A tyrosine on a β-strand, flanked in the binding site by a second tyrosine and a lysine, marks the surface of interest on this Arm DNA-binding domain-containing protein from Gammaproteobacteria. The binder is a nanobody. Every structure and every effect on binding described here comes from computation, and none from experiment.

The target's sequence: MNSSQIKALVRAGEDVRKSVGDGLYFRIEQGTASWFVRYTYAGKRKAITLPEGYPNCSLADAKIFLQ

The starting nanobody: QVQLVESGGGLVQPGGSLRLSCAASGFPFLIFIMNWYRQVPGQGLEWVTSIDGEGDTNYADSVKGRFTVSRDNPKSTVSLQMNSLKPEDTGVYYCMAELAVKPPYEHWGQGTQVTVSS

Modelled complex:
Amino acid sequence: MNSSQIKALVRAGEDVRKSVGDGLYFRIEQGTASWFVRYTYAGKRKAITLPEGYPNCSLADAKIFLQ
Amino acid sequence: QVQLVESGGGLVQPGGSLRLSCAASGFPFLIFIMNWYRQVPGQGLEWVTSIDGEGDTNYADSVKGRFTVSRDNPKSTVSLQMNSLKPEDTGVYYCMAELAVKPPYEHWGQGTQVTVSS
Repeated sequence: MNSSQIKALVRAGEDVRKSVGDGLYFRIEQGTASWFVRYTYAGKRKAITLPEGYPNCSLADAKIFLQ
Repeated sequence: QVQLVESGGGLVQPGGSLRLSCAASGFPFLIFIMNWYRQVPGQGLEWVTSIDGEGDTNYADSVKGRFTVSRDNPKSTVSLQMNSLKPEDTGVYYCMAELAVKPPYEHWGQGTQVTVSS
């Protein structure tokens, strides 16, 4: 998934959840665009939302955060 | 530069308390599961407790009810409050950070000695 695809999802405005790889996800919910990571902890699937959402945290910024 | 620096170890009498601290730097603390391990004399490395980025915790049976792990994400620190200490809690305590989404990334501290003895 690339930056143009992210912009297209935002313009469409529909609620979505898309994998961008390496456990990183992009989400639009009720008009709010955010990033989250999914992981397993103590046998449970969990998610942590990154501190900054889109567009303040771009796709490139979110990927760097995980590195 | 990744760093994990433990502190707060020492000599304490049975029934006493200690608070260990681990200061972390050089990695995105929020998305790492933080762990405490201990090396007990004559035994292998033993997992003690962990805490995820959201503050959910898990404990070894041997320490439940006596130990409390916590983290301060803005300060990138994890703490271990150890109460009702027993001689069998003696050992070197290590802070370990593991990446929640991509094992096998893990980082280890150098350890801090805890001695429970009269």

Residues are numbered sequentially along each chain, without an antibody numbering scheme. At the start, the nanobody's CDR2 loop meets the target's Tyr39, Tyr41 and Lys46, while CDR1 and CDR3 lie against nearby, mostly hydrophobic residues. Each variant changes the parent sequence, meaning the best nanobody so far, and is compared with it.

Should changing threonine 57 to serine and leucine 99 to histidine be avoided? No, the pair boosts predicted binding and enters the parent sequence. In CDR2, position 57 only grazes the target's Tyr41 either way. In CDR3, Leu99 has no stable contact, whereas histidine hydrogen-bonds to the target's Leu66 backbone. The binder's Lys102 gains a bond there too, and its Ile31 reaches the target's Phe65. Histidine is the likelier contributor, though it is not tested alone.

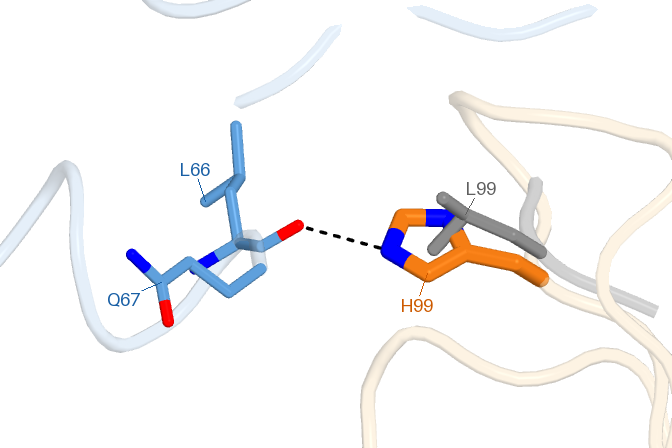
Leucine 99 to histidine beside the target's Leu66 and Gln67, with the old side chain gray, the new one orange and target residues blue. Each close-up shows one of several predicted models, with close polar atoms joined by dashes; the text counts only contacts that most of the models share.

If you tried aspartate 52 to glycine, what would you anticipate? A steep decline in predicted binding. This CDR2 aspartate hydrogen-bonds to the target's Tyr39, rests against Tyr39 and Tyr41, and forms a salt bridge with Lys46. Glycine has no side chain for these jobs, and the complex can no longer be modelled reliably.

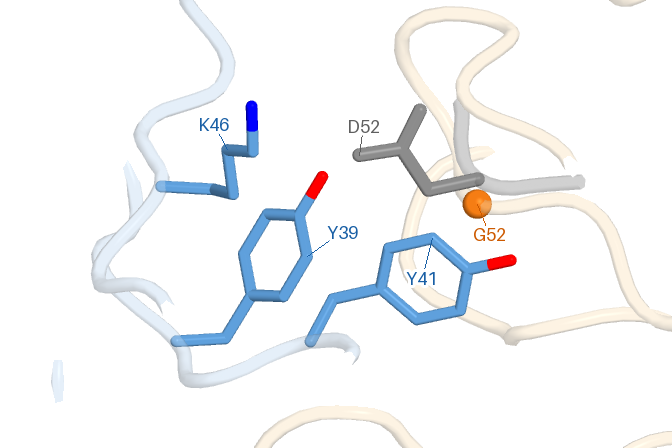
Aspartate 52 to glycine, with the target's Tyr39, Tyr41 and Lys46.

Any binding penalty from lysine 102 to arginine? None is predicted, and no bonus either, so lysine stays. Both of these long, positive side chains in CDR3 hydrogen-bond to the target's Leu66 backbone. Arginine also touches the target's Gln67, to little apparent effect.

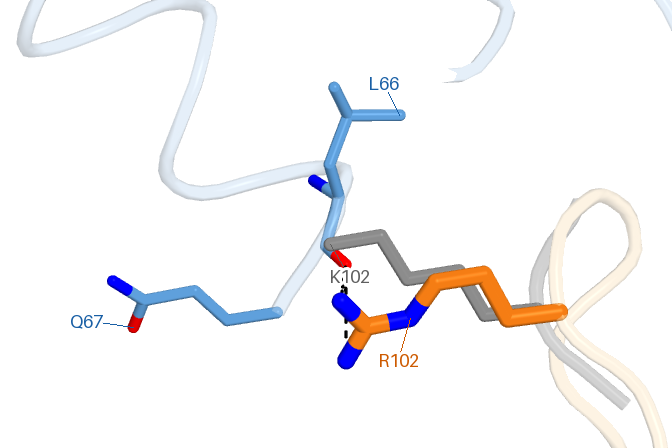
Lysine 102 to arginine, with the target's Leu66 and Gln67.

Should glutamate 54 to phenylalanine, with serine 57 to alanine, be avoided? Yes, predicted binding drops. Glu54 in CDR2 pairs with the target's Lys46 and leans on Ile48. Phenylalanine lies against Lys46, Ala47 and Ile48 but cannot form the salt bridge, while Ala57 still only brushes the target's Tyr41. The binder's Asp52 loses its packing with the target's Tyr39, and its Asn58 loses a backbone bond to Tyr41, suggesting a disturbed loop.

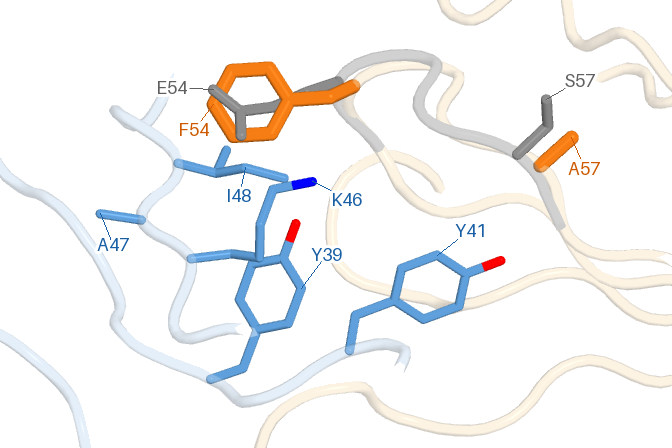
Glutamate 54 to phenylalanine and serine 57 to alanine, with the target's Tyr39, Tyr41, Lys46, Ala47 and Ile48.

What would you expect from aspartate 52 to valine together with aspartate 56 to valine? A large fall in computed binding. Val52 still sits against both target tyrosines but loses the hydrogen bond to Tyr39. Val56, also in CDR2, gives up a backbone bond to the target's Tyr41 and most of its packing there. Both salt bridges to the target's Lys46 vanish, as does the one from the binder's Glu54. Hydrophobic contact seems a poor substitute for this polar network.

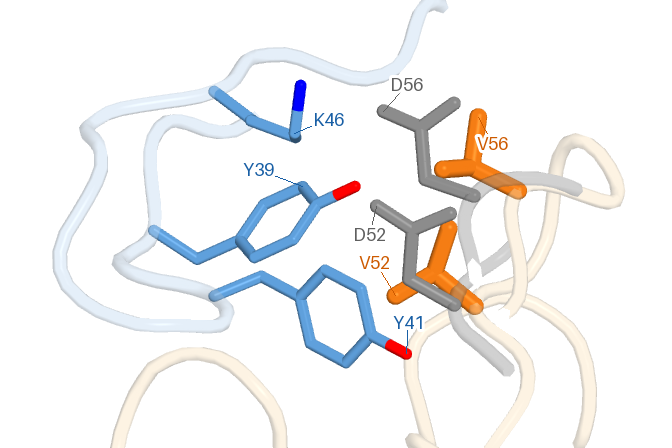
Aspartates 52 and 56 to valine, with the target's Tyr39, Tyr41 and Lys46.

Is there a cost to changing alanine 100 to phenylalanine? Yes, a predicted penalty. Ala100 in CDR3 fits against the target's Tyr39. The ring keeps that contact and reaches the target's Ile48, but the binder's Val101 comes away from the target's Val37. The added bulk may displace the loop.

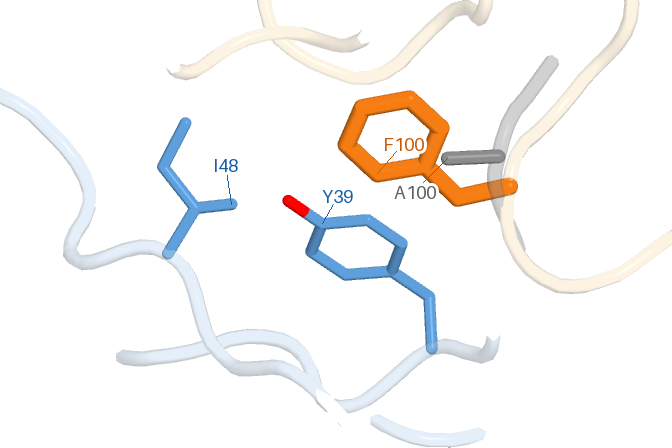
Alanine 100 to phenylalanine, with the target's Tyr39 and Ile48.

Should you steer clear of alanine 100 to tyrosine plus tyrosine 105 to glutamine? Yes, modelled binding weakens. Like phenylalanine, Tyr100 touches the target's Tyr39 and Ile48, and the binder's Val101 again leaves the target's Val37. Position 105 in CDR3 has no lasting contact before or after, so the ring at 100 is the likelier cause.

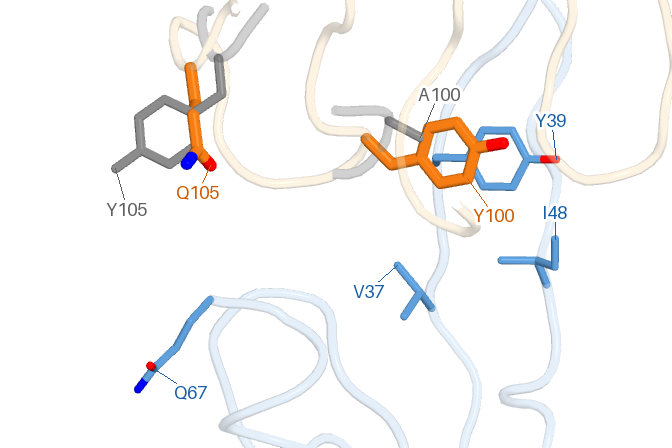
Alanine 100 to tyrosine and tyrosine 105 to glutamine, with the target's Val37, Tyr39, Ile48 and Gln67.

If you tried serine 50 to phenylalanine and tyrosine 105 to aspartate, what would follow? A sharp decline in predicted binding, with no dependable model of the complex. Ser50 in CDR2 makes two hydrogen bonds with the target's Tyr41, one involving backbone, whereas the binder's Tyr105 has no stable contact. A bulky ring replacing serine's hydroxyl plausibly crowds Tyr41, though the two changes cannot be separated.

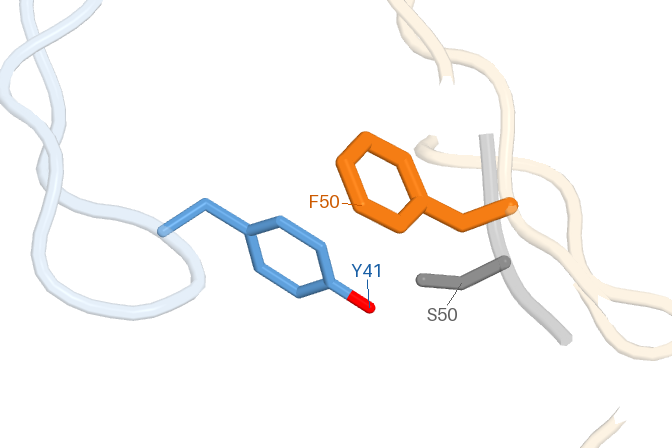
Serine 50 to phenylalanine, with the target's Tyr41.

Any penalty from isoleucine 31 to valine with aspartate 56 to proline? Yes, computed binding falls. In CDR1, the shorter Val31 keeps the target's Phe65 but loses Leu66, and the binder's His99 moves its backbone-directed bond from Leu66 to Phe65. Pro56 retains the backbone bond to the target's Tyr41 but loses the packing there and the salt bridge with Lys46. Either change could be responsible.

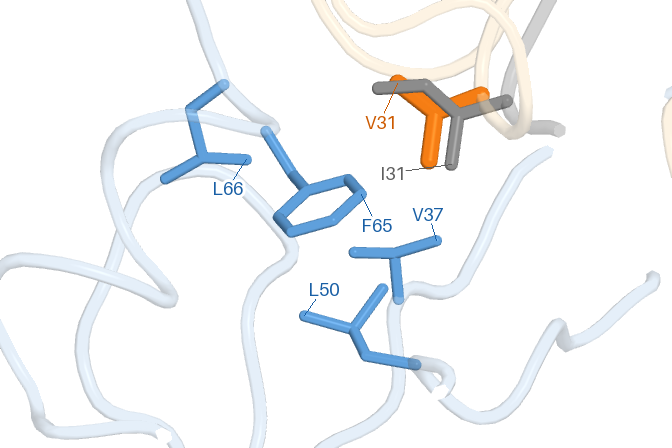
Isoleucine 31 to valine, with the target's Val37, Leu50, Phe65 and Leu66.

Should glutamate 54 to tyrosine, with lysine 102 to asparagine, be avoided? Yes, predicted binding declines. Tyr54 stays against the target's Ile48 and trades the Lys46 salt bridge for a hydrogen bond to the Thr49 backbone. Asn102 preserves the bond to the target's Leu66 backbone. The trade at 54 may be unfavorable, but a positive charge also disappears at 102.

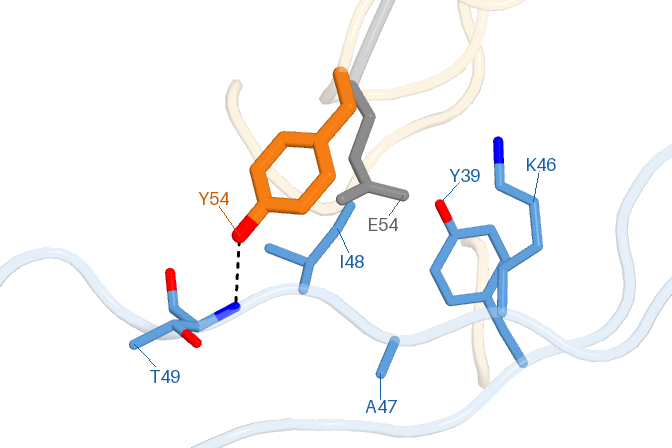
Glutamate 54 to tyrosine, with the target's Tyr39, Lys46, Ala47, Ile48 and Thr49.

What would you anticipate from aspartate 52 to asparagine? A decline in modelled binding. Asparagine keeps the hydrogen bond to the target's Tyr39 and the contact with Tyr41, but loses the packing against Tyr39 and the salt bridge to Lys46. The binder's Glu54 loses its bridge as well. Since the two side chains are so similar in shape, the negative charge itself appears to matter.

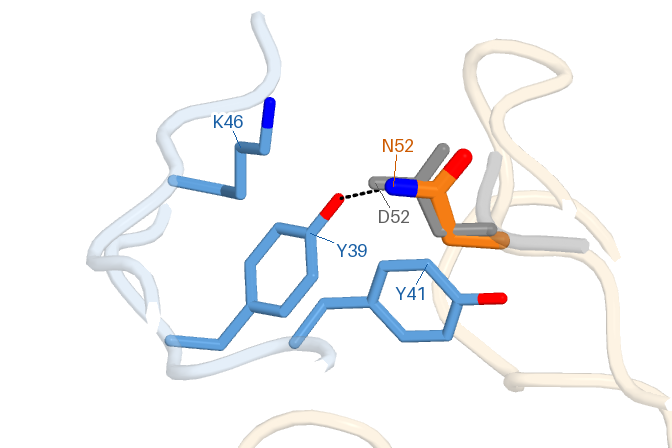
Aspartate 52 to asparagine, with the target's Tyr39, Tyr41 and Lys46.

Does isoleucine 31 to valine with proline 104 to glycine carry a penalty? No, it brings a predicted bonus, and both changes join the parent sequence. Val31 again keeps only the target's Phe65, and the binder's His99 again switches to the Phe65 backbone. Neither residue at 104 holds a contact, but glycine may loosen CDR3, since the binder's Tyr105 now reaches the target's Gln67. With valine present in both variants, the earlier decline more likely reflects Pro56.

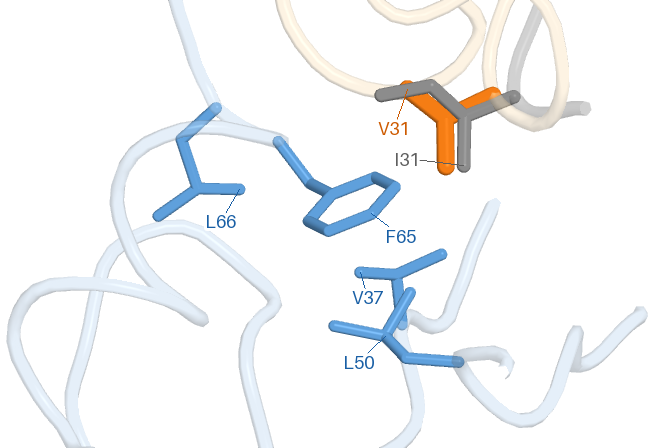
Isoleucine 31 to valine, with the target's Val37, Leu50, Phe65 and Leu66.

Should isoleucine 33 to tryptophan plus glutamate 54 to aspartate be avoided? Yes, predicted binding drops steeply. Ile33 in CDR1 touches only the target's Tyr41, while tryptophan spreads across Tyr39, Thr40 and Tyr41. Asp54 keeps the salt bridge with the target's Lys46 but loses Ile48. Farther off, the binder's Leu30 and Tyr105 lose the target's Pro51 and Gln67, respectively. The large ring may shift the whole fit, though the shorter acid could contribute.

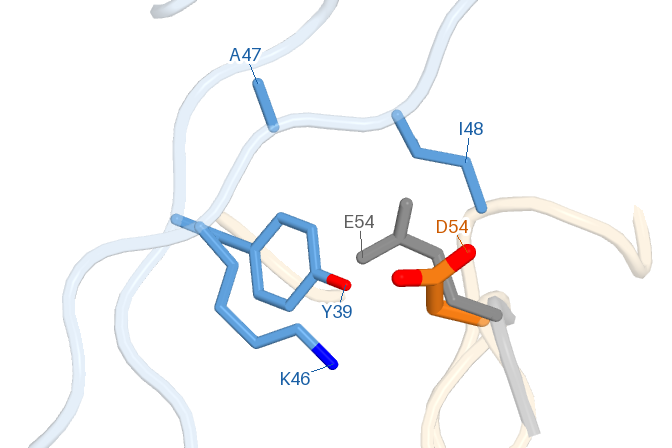
Glutamate 54 to aspartate, with the target's Tyr39, Lys46, Ala47 and Ile48.

If you tried isoleucine 33 to leucine and glutamate 54 to histidine, what would you expect? Essentially no change in computed binding, so the parent sequence stands. Leu33 keeps the target's Tyr41 and adds Tyr39. His54 stays against the target's Ile48 and exchanges the salt bridge for a hydrogen bond to the Ala47 backbone. That bridge thus seems replaceable, at least alongside Leu33.

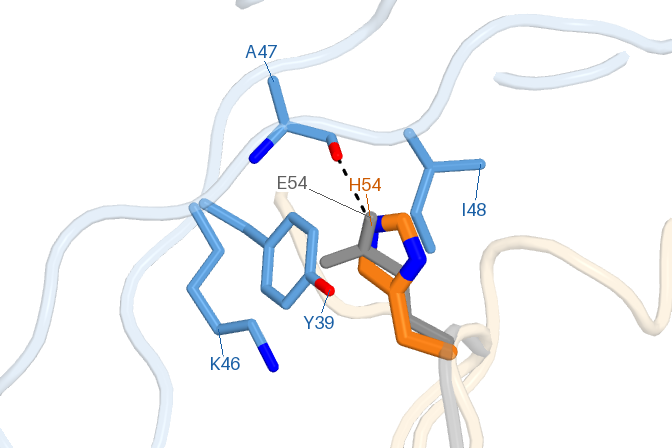
Glutamate 54 to histidine, with the target's Tyr39, Lys46, Ala47 and Ile48.

Any binding penalty from leucine 30 to lysine? Yes, a heavy one is predicted. Leu30 in CDR1 nestles among the target's Ile48, Leu50 and Pro51. Lysine loses Leu50 and gains a bond to the Thr49 backbone, while the binder's Glu54 loses its salt bridge and His99 returns to the target's Leu66 backbone. A charge probably suits this hydrophobic patch poorly.

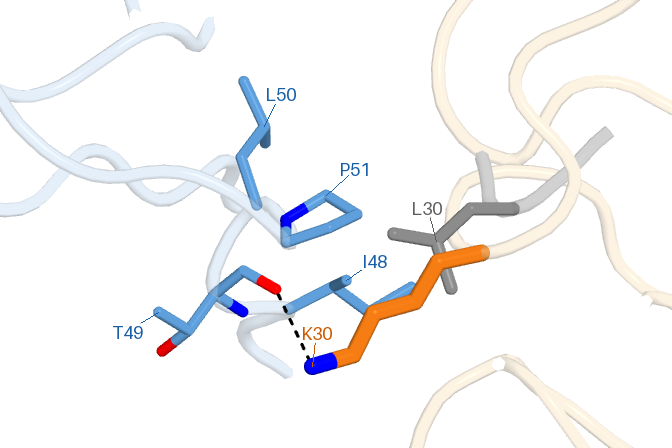
Leucine 30 to lysine, with the target's Ile48, Thr49, Leu50 and Pro51.

Should phenylalanine 32 to tyrosine be avoided? No, it boosts predicted binding and enters the parent sequence. Phe32 in CDR1 only skims the target's terminal Gln67. Tyrosine hydrogen-bonds to that residue's backbone, presumably through its added hydroxyl. This appears to outweigh the loss of the bond from the binder's Lys102 to the target's Leu66.

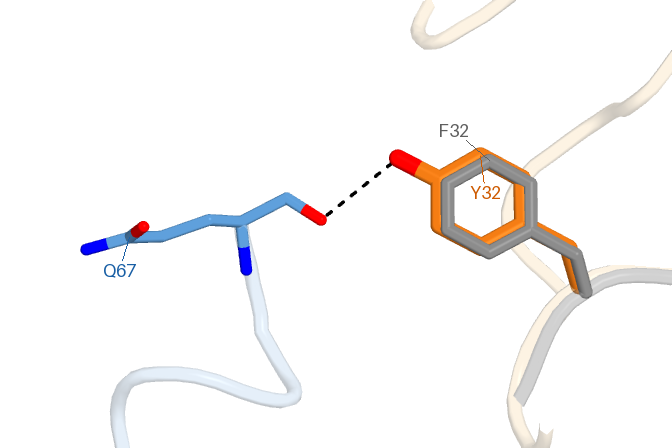
Phenylalanine 32 to tyrosine, with the target's Gln67.

What would you anticipate from histidine 99 to leucine with alanine 100 to leucine? A large decline in predicted binding. Leu99 preserves histidine's packing against the target's Leu66 but loses its bond to the Phe65 backbone. Leu100 still touches the target's Tyr39, yet the binder's Val101 leaves Val37, as with both rings at 100, and its Lys102 leaves Leu66. The lost bond and the added bulk may both count.

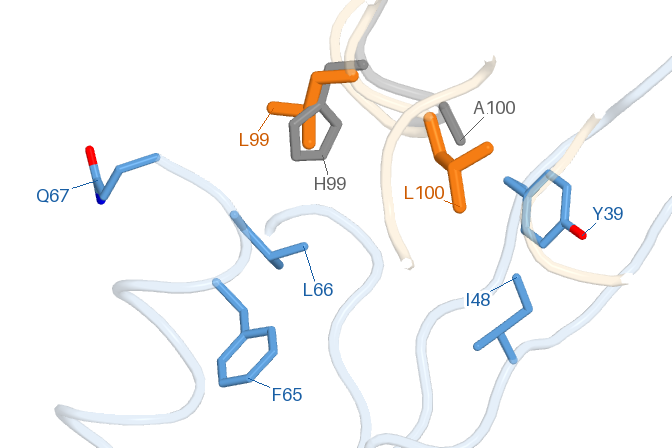
Histidine 99 and alanine 100 to leucine, with the target's Tyr39, Ile48, Phe65, Leu66 and Gln67.

The best design carries Val31, Tyr32, Ser57, His99 and Gly104. It is predicted to bind far better than the starting nanobody, with a confidently modelled interface.

Its sequence: QVQLVESGGGLVQPGGSLRLSCAASGFPFLVYIMNWYRQVPGQGLEWVTSIDGEGDSNYADSVKGRFTVSRDNPKSTVSLQMNSLKPEDTGVYYCMAEHAVKPGYEHWGQGTQVTVSS

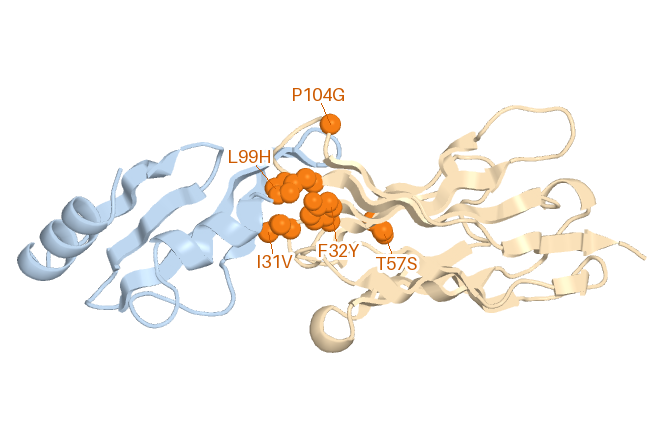
The final complex, with the target pale blue, the binder pale orange and side chains that differ from the start as orange spheres.

Against the target's Tyr39, Tyr41 and Lys46, the predictions favor a compact, polar CDR2: aspartate at 52 above all, and probably serine at 50 and aspartate at 56. Position 54 appears to accept glutamate or histidine, and 33 isoleucine or leucine. The target's Ile48, Leu50 and Pro51 suit a hydrophobic leucine at binder position 30, while a small alanine at 100 lets the binder's Val101 stay against the target's Val37. At the target's C-terminus, the favored partners are a short hydrophobic side chain at 31 and hydrogen-bonding groups that reach the backbone, such as Tyr32 and His99. The predictions argue against removing the charge at 52, adding one at 30 or enlarging 100, and, less certainly, against large aromatic side chains at 33, 50 and 54.